Target, a DUF481 domain-containing protein from Hymenobacter: MQQPLRFYTGFFVLLSWLLASCSVYAPLQPGAPVIRQKGEAEVVASAYLNGRLEASASYSPVEHVIVRAAGGLRAGGGDSTYFRNRQMELGLGTYRYLNEQWLVGGLIGYGFGRSNRRFSRDGFETLWLDSVVTYEYAARYHKLFADAYVANDAGRVTYGGAFRLSQVRFTSLTDKGLPLPLQRMTRAEPMLFMRFSGRNSFRWLQLQLASSLSWSPDERKHSSSDIRVRDTKEARLFTSFGLVAYPHLFNEK

Starting minibinder: SEKIDAFERFLDSQLDRYEDFFERARERGRDPDDDSVSFRAQFFLFEAFFRAPEFLPDDDEDFLRFVSYFLRFFSDFLFIARSSR

Predicted starting complex, target first:
């Protein structure tokens, strides 16, 4: 029992090296709908550490089938430094309980989004002394994704994870209006989550923490020659807290 | 009720530790617009969440307090992280 705790501490130390990301790509968190049977629904509303908001809804219209929709929005930021994003995705998939506790499932889907990011980097990083370089990334994209997820759903505490592979295609990717030489990228996105549920009249309500990593496993020559392409492909760690509701449980006592 | 009161004190202590840590480890050029702003801040958030089951109450009134204390914690946590700029 003590062995896993030491490994988790080491894991978090390694994750600490995933510092702030310069990427304009801010994915939605991979889904892991905890649904047992047809007629069940799950709604999640989440907030990220930078104020990005996300909502998702999942429903099982027939046994072993899930439909899912999710969307995200970040409108904040100043005039000189900002990060704005809006996106949505739709998914279709399946689920199966292996026993009374363990759920597995998978989703495939399609999404699209728009993202804008402006920031500055000092000349030292670009070998220019006494200068500051400003970047103004704008992206429009579509994505196809495939997810696998697993969860333990056997009490007041639910926990699990997901893994998403996405193929992102940029319909537009620019820096200050000038196109960048990156048209497609693959993203690999593991996710872990934990939830706490109510009892009695509040069985429909849960709290959630979820943390995800997104990185591009394709580090081809484009990223080595153009810092702006490297920025776009940078890994990103993102953590959210959320409220989970199960509408099919609203009237149970 | 004693359990939920202990939870509030636990969350307050986590915010104090986070605020003290943030003051000592303040970093120039941290971008509050990035959702991976501080890996160290995430450690405090993870610790609070991993310990939270110790305080999970059985009755409805205390569960609403549990939820409200967590929401206040996240709100204060985000305020500290963003106001350091």

Every structure and binding outcome here was predicted by computation, and none was measured.

With L to S at position 78, the binder was expected to bind more tightly. In the binder's third helix, L78 had rested against target L49. The smaller serine hydrogen-bonded to that residue's backbone, which suggests that a polar partner for the main chain was worth more here than a hydrophobic contact. This variant became the incumbent.

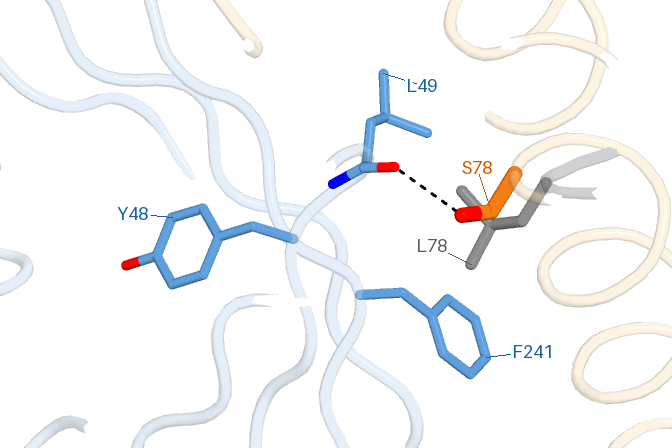
L to S at position 78, with the old side chain in gray, the new one in orange, and target Y48, L49 and F241 in blue. The close-ups each come from a single predicted structure, whose polar contacts are dashed; the text counts only contacts that most of the models share.

Substituting D to N at position 35 made the binder a worse predicted partner for the target. This loop aspartate had packed against target N50 and F238, whereas asparagine only grazed N50, R236 and L237. Binder D33 also lost its backbone hydrogen bond to target N50. Since the two side chains are similar in size, the charge or hydrogen-bonding pattern probably mattered.

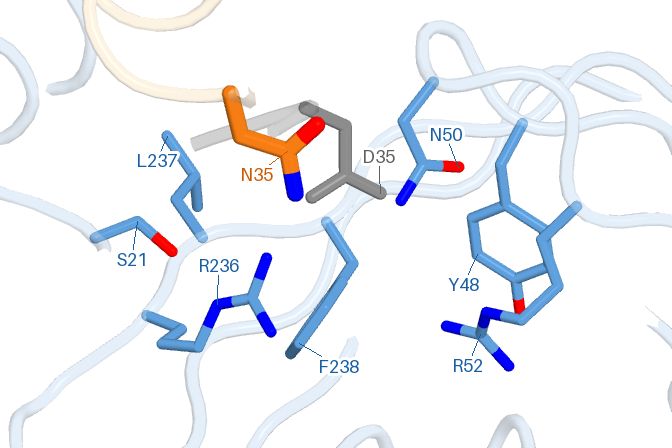
D to N at position 35, with target residues including N50, R52, R236 and F238.

The variant with R to E at position 30 was predicted to engage the target less strongly than the incumbent. Neither loop residue made a lasting target contact, but binder D31 lost its salt bridge to target R117, and binder D33 lost contacts with target N50 and R74. Another negative charge may have unsettled an already acidic loop.

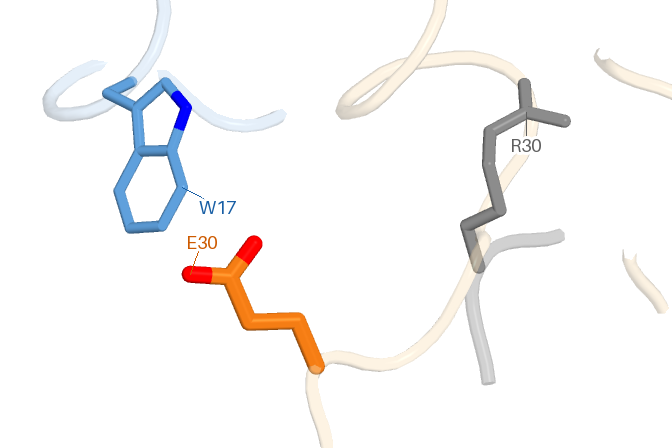
R to E at position 30, with target W17 and the old binder overlaid on the new pose.

Following L to E at position 45, the modelled complex showed impaired binding. Both side chains reached from the second helix to target L209, but a carboxylate is likely a poor match for that hydrophobic surface. Packing also disappeared between binder Q42 and target L49, and between binder F70 and target F196.

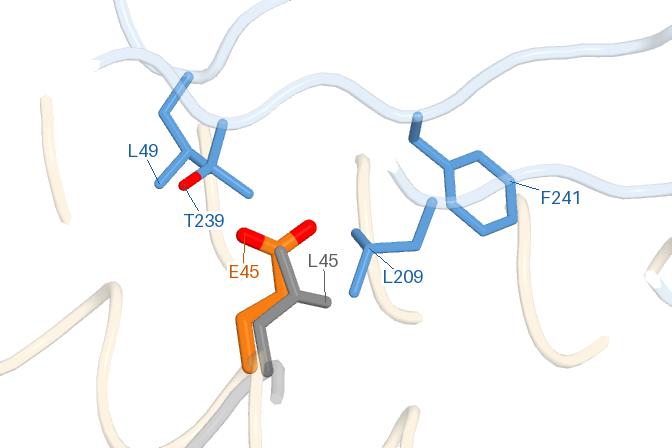
L to E at position 45, with target L49, L209, T239 and F241.

With D to W at position 31, the binder was expected to bind less tightly. The aspartate had formed a salt bridge with target R117, while tryptophan found no stable partner. Binder D33 lost its salt bridge to target R74 as well, so the cost appeared to spread along the loop.

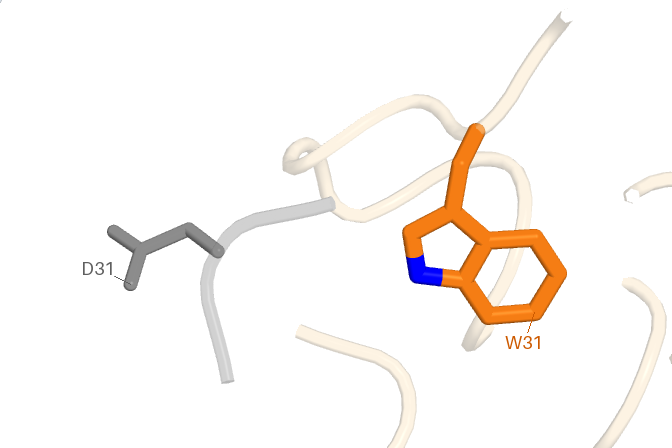
D to W at position 31, with the old binder overlaid on the new pose and no target residue near enough to draw.

Substituting L to K at position 56 made predicted binding far worse. From the loop between the second and third helices, leucine had packed against target R156 and F196. Lysine held neither, and even the distant binder D33 lost contacts. The leucine seemed to be a hydrophobic anchor that a flexible, charged side chain could not replace.

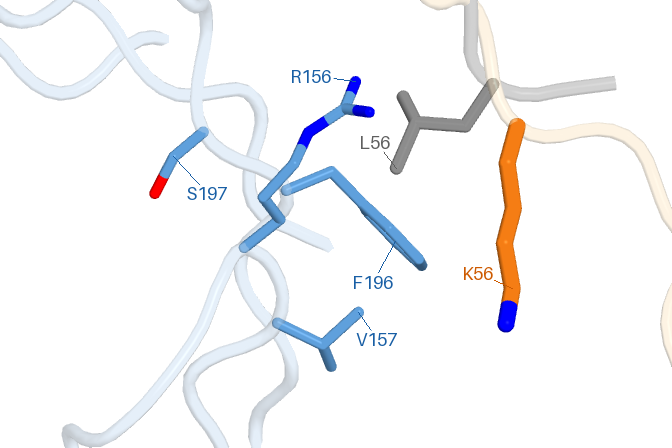
L to K at position 56, with target R156, V157, F196 and S197.

The variant with P to W at position 57 engaged the target far less strongly than the incumbent in the prediction. The proline's backbone had hydrogen-bonded to target R156. The new binder could not be placed reliably, so its contacts offered no explanation, though proline's rigid ring may have helped shape this loop.

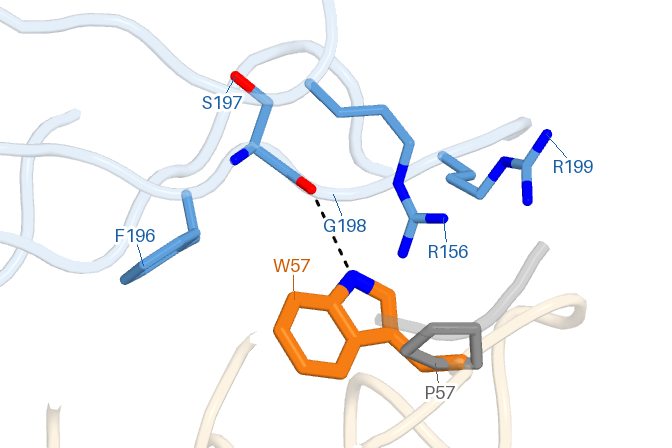
P to W at position 57, with target R156 and F196 through R199.

Following F to I at position 74, the complex showed weaker computed binding. On the third helix, phenylalanine had spanned target A47, Y48, L49 and F241. Isoleucine reached only F241, and binder F70 lost packing too. The smaller side chain apparently could not bridge these two stretches of the target.

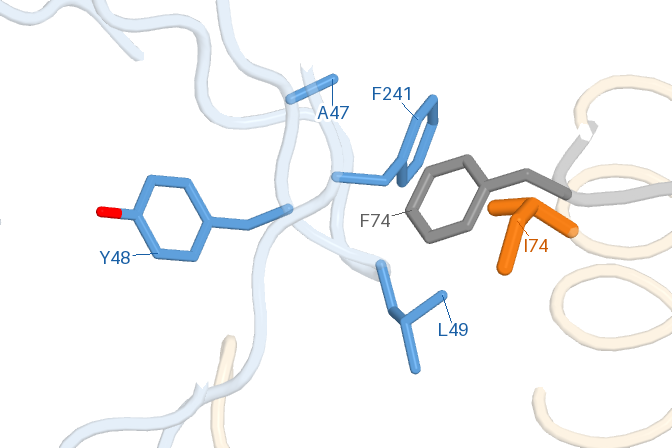
F to I at position 74, with target A47, Y48, L49 and F241.

With D to V at position 33, a looser hold on the target was expected. The aspartate had packed against target R74, Y82 and F83, formed a salt bridge with R74, and hydrogen-bonded through its backbone to N50. Valine kept none of this, and binder D31 and D34 lost their salt bridges to target R117. D33 probably helped seat the whole acidic loop.

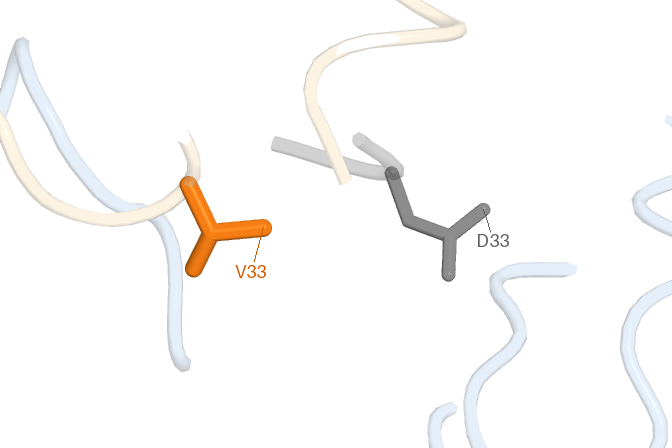
D to V at position 33, with the old binder overlaid on the new pose and no target residue within drawing distance.

Substituting D to G at position 34 made little difference to predicted binding, and the incumbent stayed. Salt bridges to target R117 and R236 gave way to glancing contacts with N50 and R117. New hydrogen bonds from binder D33 and D35 to target R74 and N50, respectively, may have compensated.

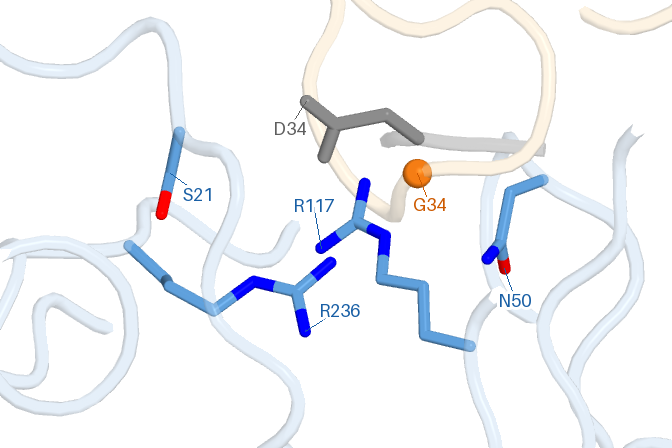
D to G at position 34, with target S21, N50, R117 and R236.

The variant with F to V at position 70 was predicted to engage the target about as strongly as the incumbent, and was not kept. The ring on the third helix had touched target F196, L207 and F241, while valine retained only L207. Gains elsewhere, including a salt bridge from binder D35 to target R52, possibly balanced the loss.

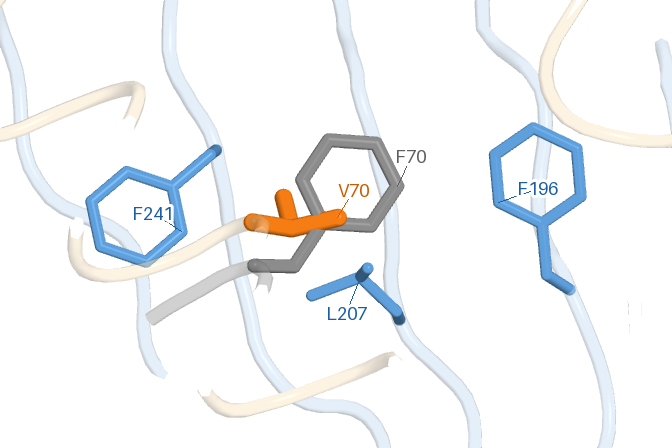
F to V at position 70, with target F196, L207 and F241.

Following R to E at position 82, the modelled complex showed poorer binding. Near the end of the third helix, arginine had lain against target N50, but glutamate made no persistent contact. Although R82 sat near the like-charged target R74 in the starting design, reversing its charge produced no salt bridge there. Arginine's reach may have counted for more.

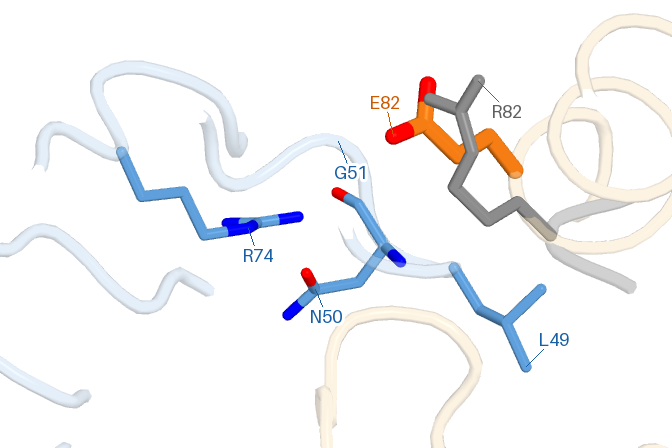
R to E at position 82, with target L49, N50, G51 and R74.

With F to L at position 74, the binder was expected to bind less tightly. Like isoleucine, leucine kept target F241 but lost A47, Y48 and L49. Two differently branched side chains had now given the same result, suggesting that this site needed the breadth of the aromatic ring.

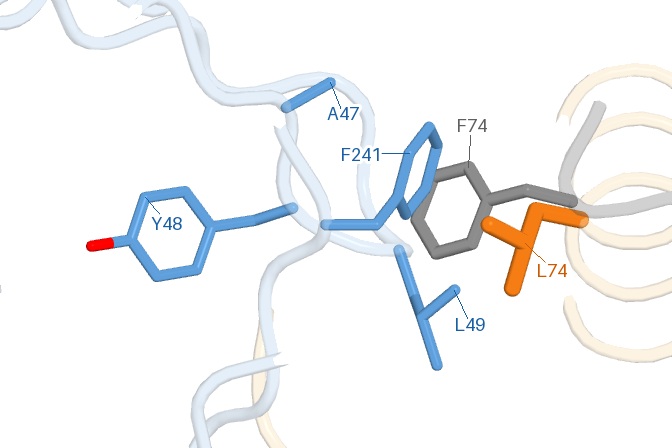
F to L at position 74, with target A47, Y48, L49 and F241.

Substituting S to N at position 36 left computed binding much the same. The loop serine had only brushed the target, whereas asparagine packed against target L19 and hydrogen-bonded to its backbone. Packing lost by binder D34 and Q42 may have offset this, and the substitution was not carried forward.

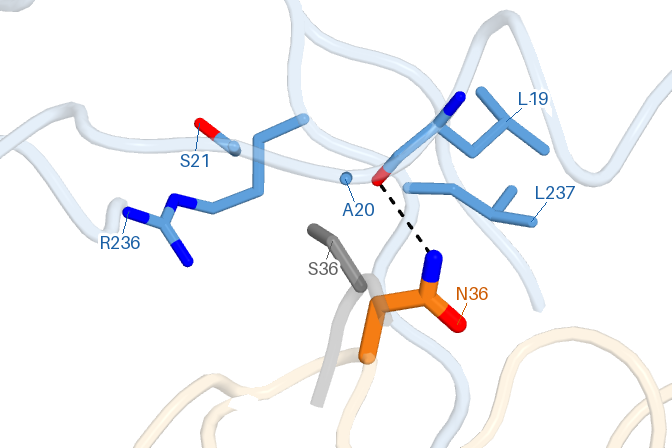
S to N at position 36, with target L19, A20, S21, R236 and L237.

The variant with F to W at position 50 roughly matched the incumbent in predicted strength and did not replace it. Either ring, projecting from the second helix, lay against target M194. The larger one gained no further partner, so its bulk seemed to be tolerated without adding anything.

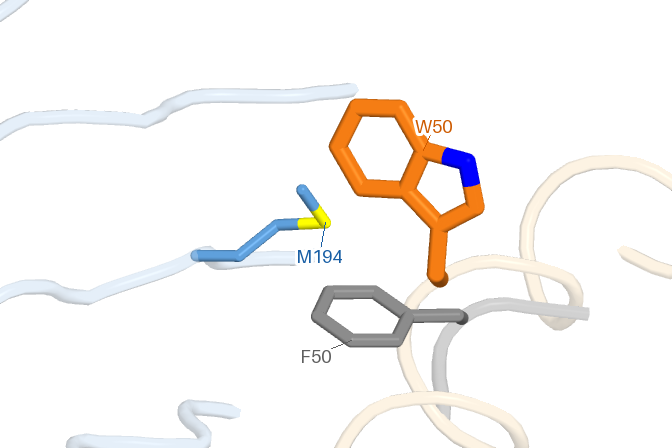
F to W at position 50, with target M194.

Following F to I at position 46, the modelled complex showed improved binding. In the second helix, phenylalanine had contacted target L209 and S211, while isoleucine touched only L209. Binder D35, however, gained packing against target Y48 and a hydrogen bond between its backbone and that of target L49. The smaller hydrophobic residue may have let the loop settle better against that strand. This variant, which retained S78, became the incumbent.

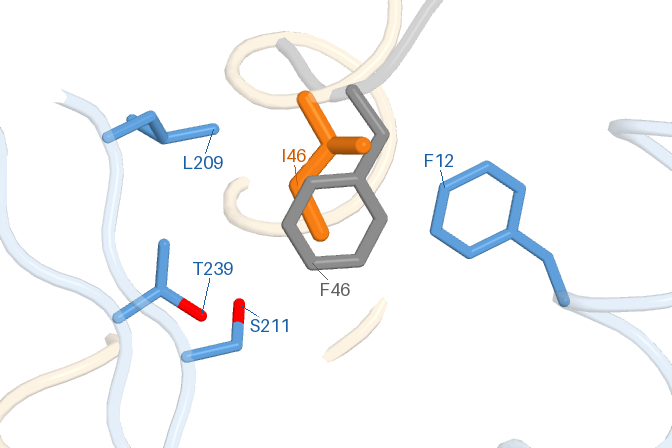
F to I at position 46, with target F12, L209, S211 and T239.

With I to R at position 46, the binder was expected to bind far less tightly. Arginine lost the contact with target L209, and binder D35 gave up its new contacts with target Y48 and L49. A salt bridge appeared between binder R28 and target D122, but it presumably could not repay the cost of placing a long, charged side chain at a hydrophobic site.

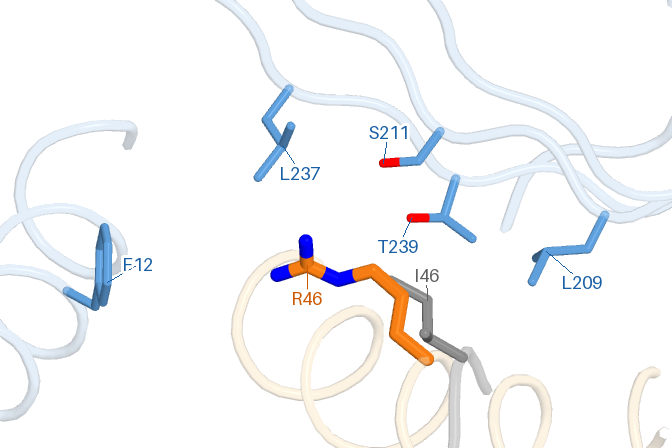
I to R at position 46, with target F12, L209, S211, L237 and T239.

The best design overall carried L to S at position 78 and F to I at position 46, and was predicted to bind far better than the starting minibinder, with a confidently modelled interface.

Final sequence: SEKIDAFERFLDSQLDRYEDFFERARERGRDPDDDSVSFRAQFFLIEAFFRAPEFLPDDDEDFLRFVSYFLRFFSDFSFIARSSR

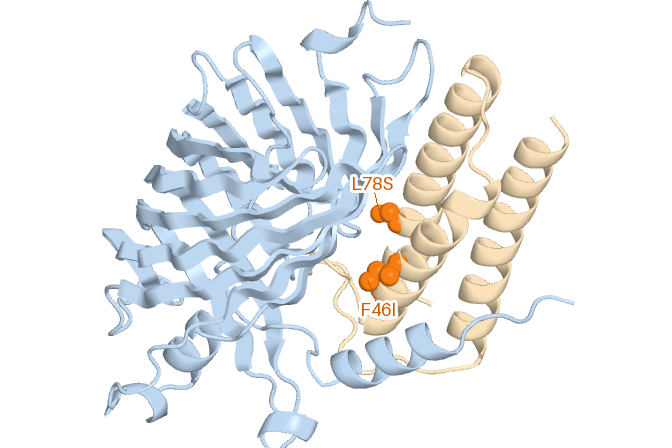
The final complex, with the target in pale blue, the binder in pale orange, and the substituted I46 and S78 side chains as orange spheres.

The predictions favored a binder that laid hydrophobic side chains across the target's strands, each sized to its site. Binder L45 and the compact I46 covered target L209, binder L56 lay against target R156 and F196, and the aromatic F74 linked target A47 through L49 with F241. Binder F49 and F63 also packed broadly, but were never varied. At position 78, a small hydrogen-bonding residue was preferred, facing the backbone of target L49.

The predictions also favored an acidic loop, with binder D31, D33 and D35 meeting target R117, R74, R52 and R236, along with proline at binder position 57 and arginine at 82. Positions 34, 36, 50 and 70 each tolerated the one substitution tried. The changes to avoid, judging by predicted binding, were charge at positions 45, 46 or 56, tryptophan at 57, smaller aliphatic residues at 74, loss of aspartate at 31, 33 or 35, and charge reversal at 30 or 82.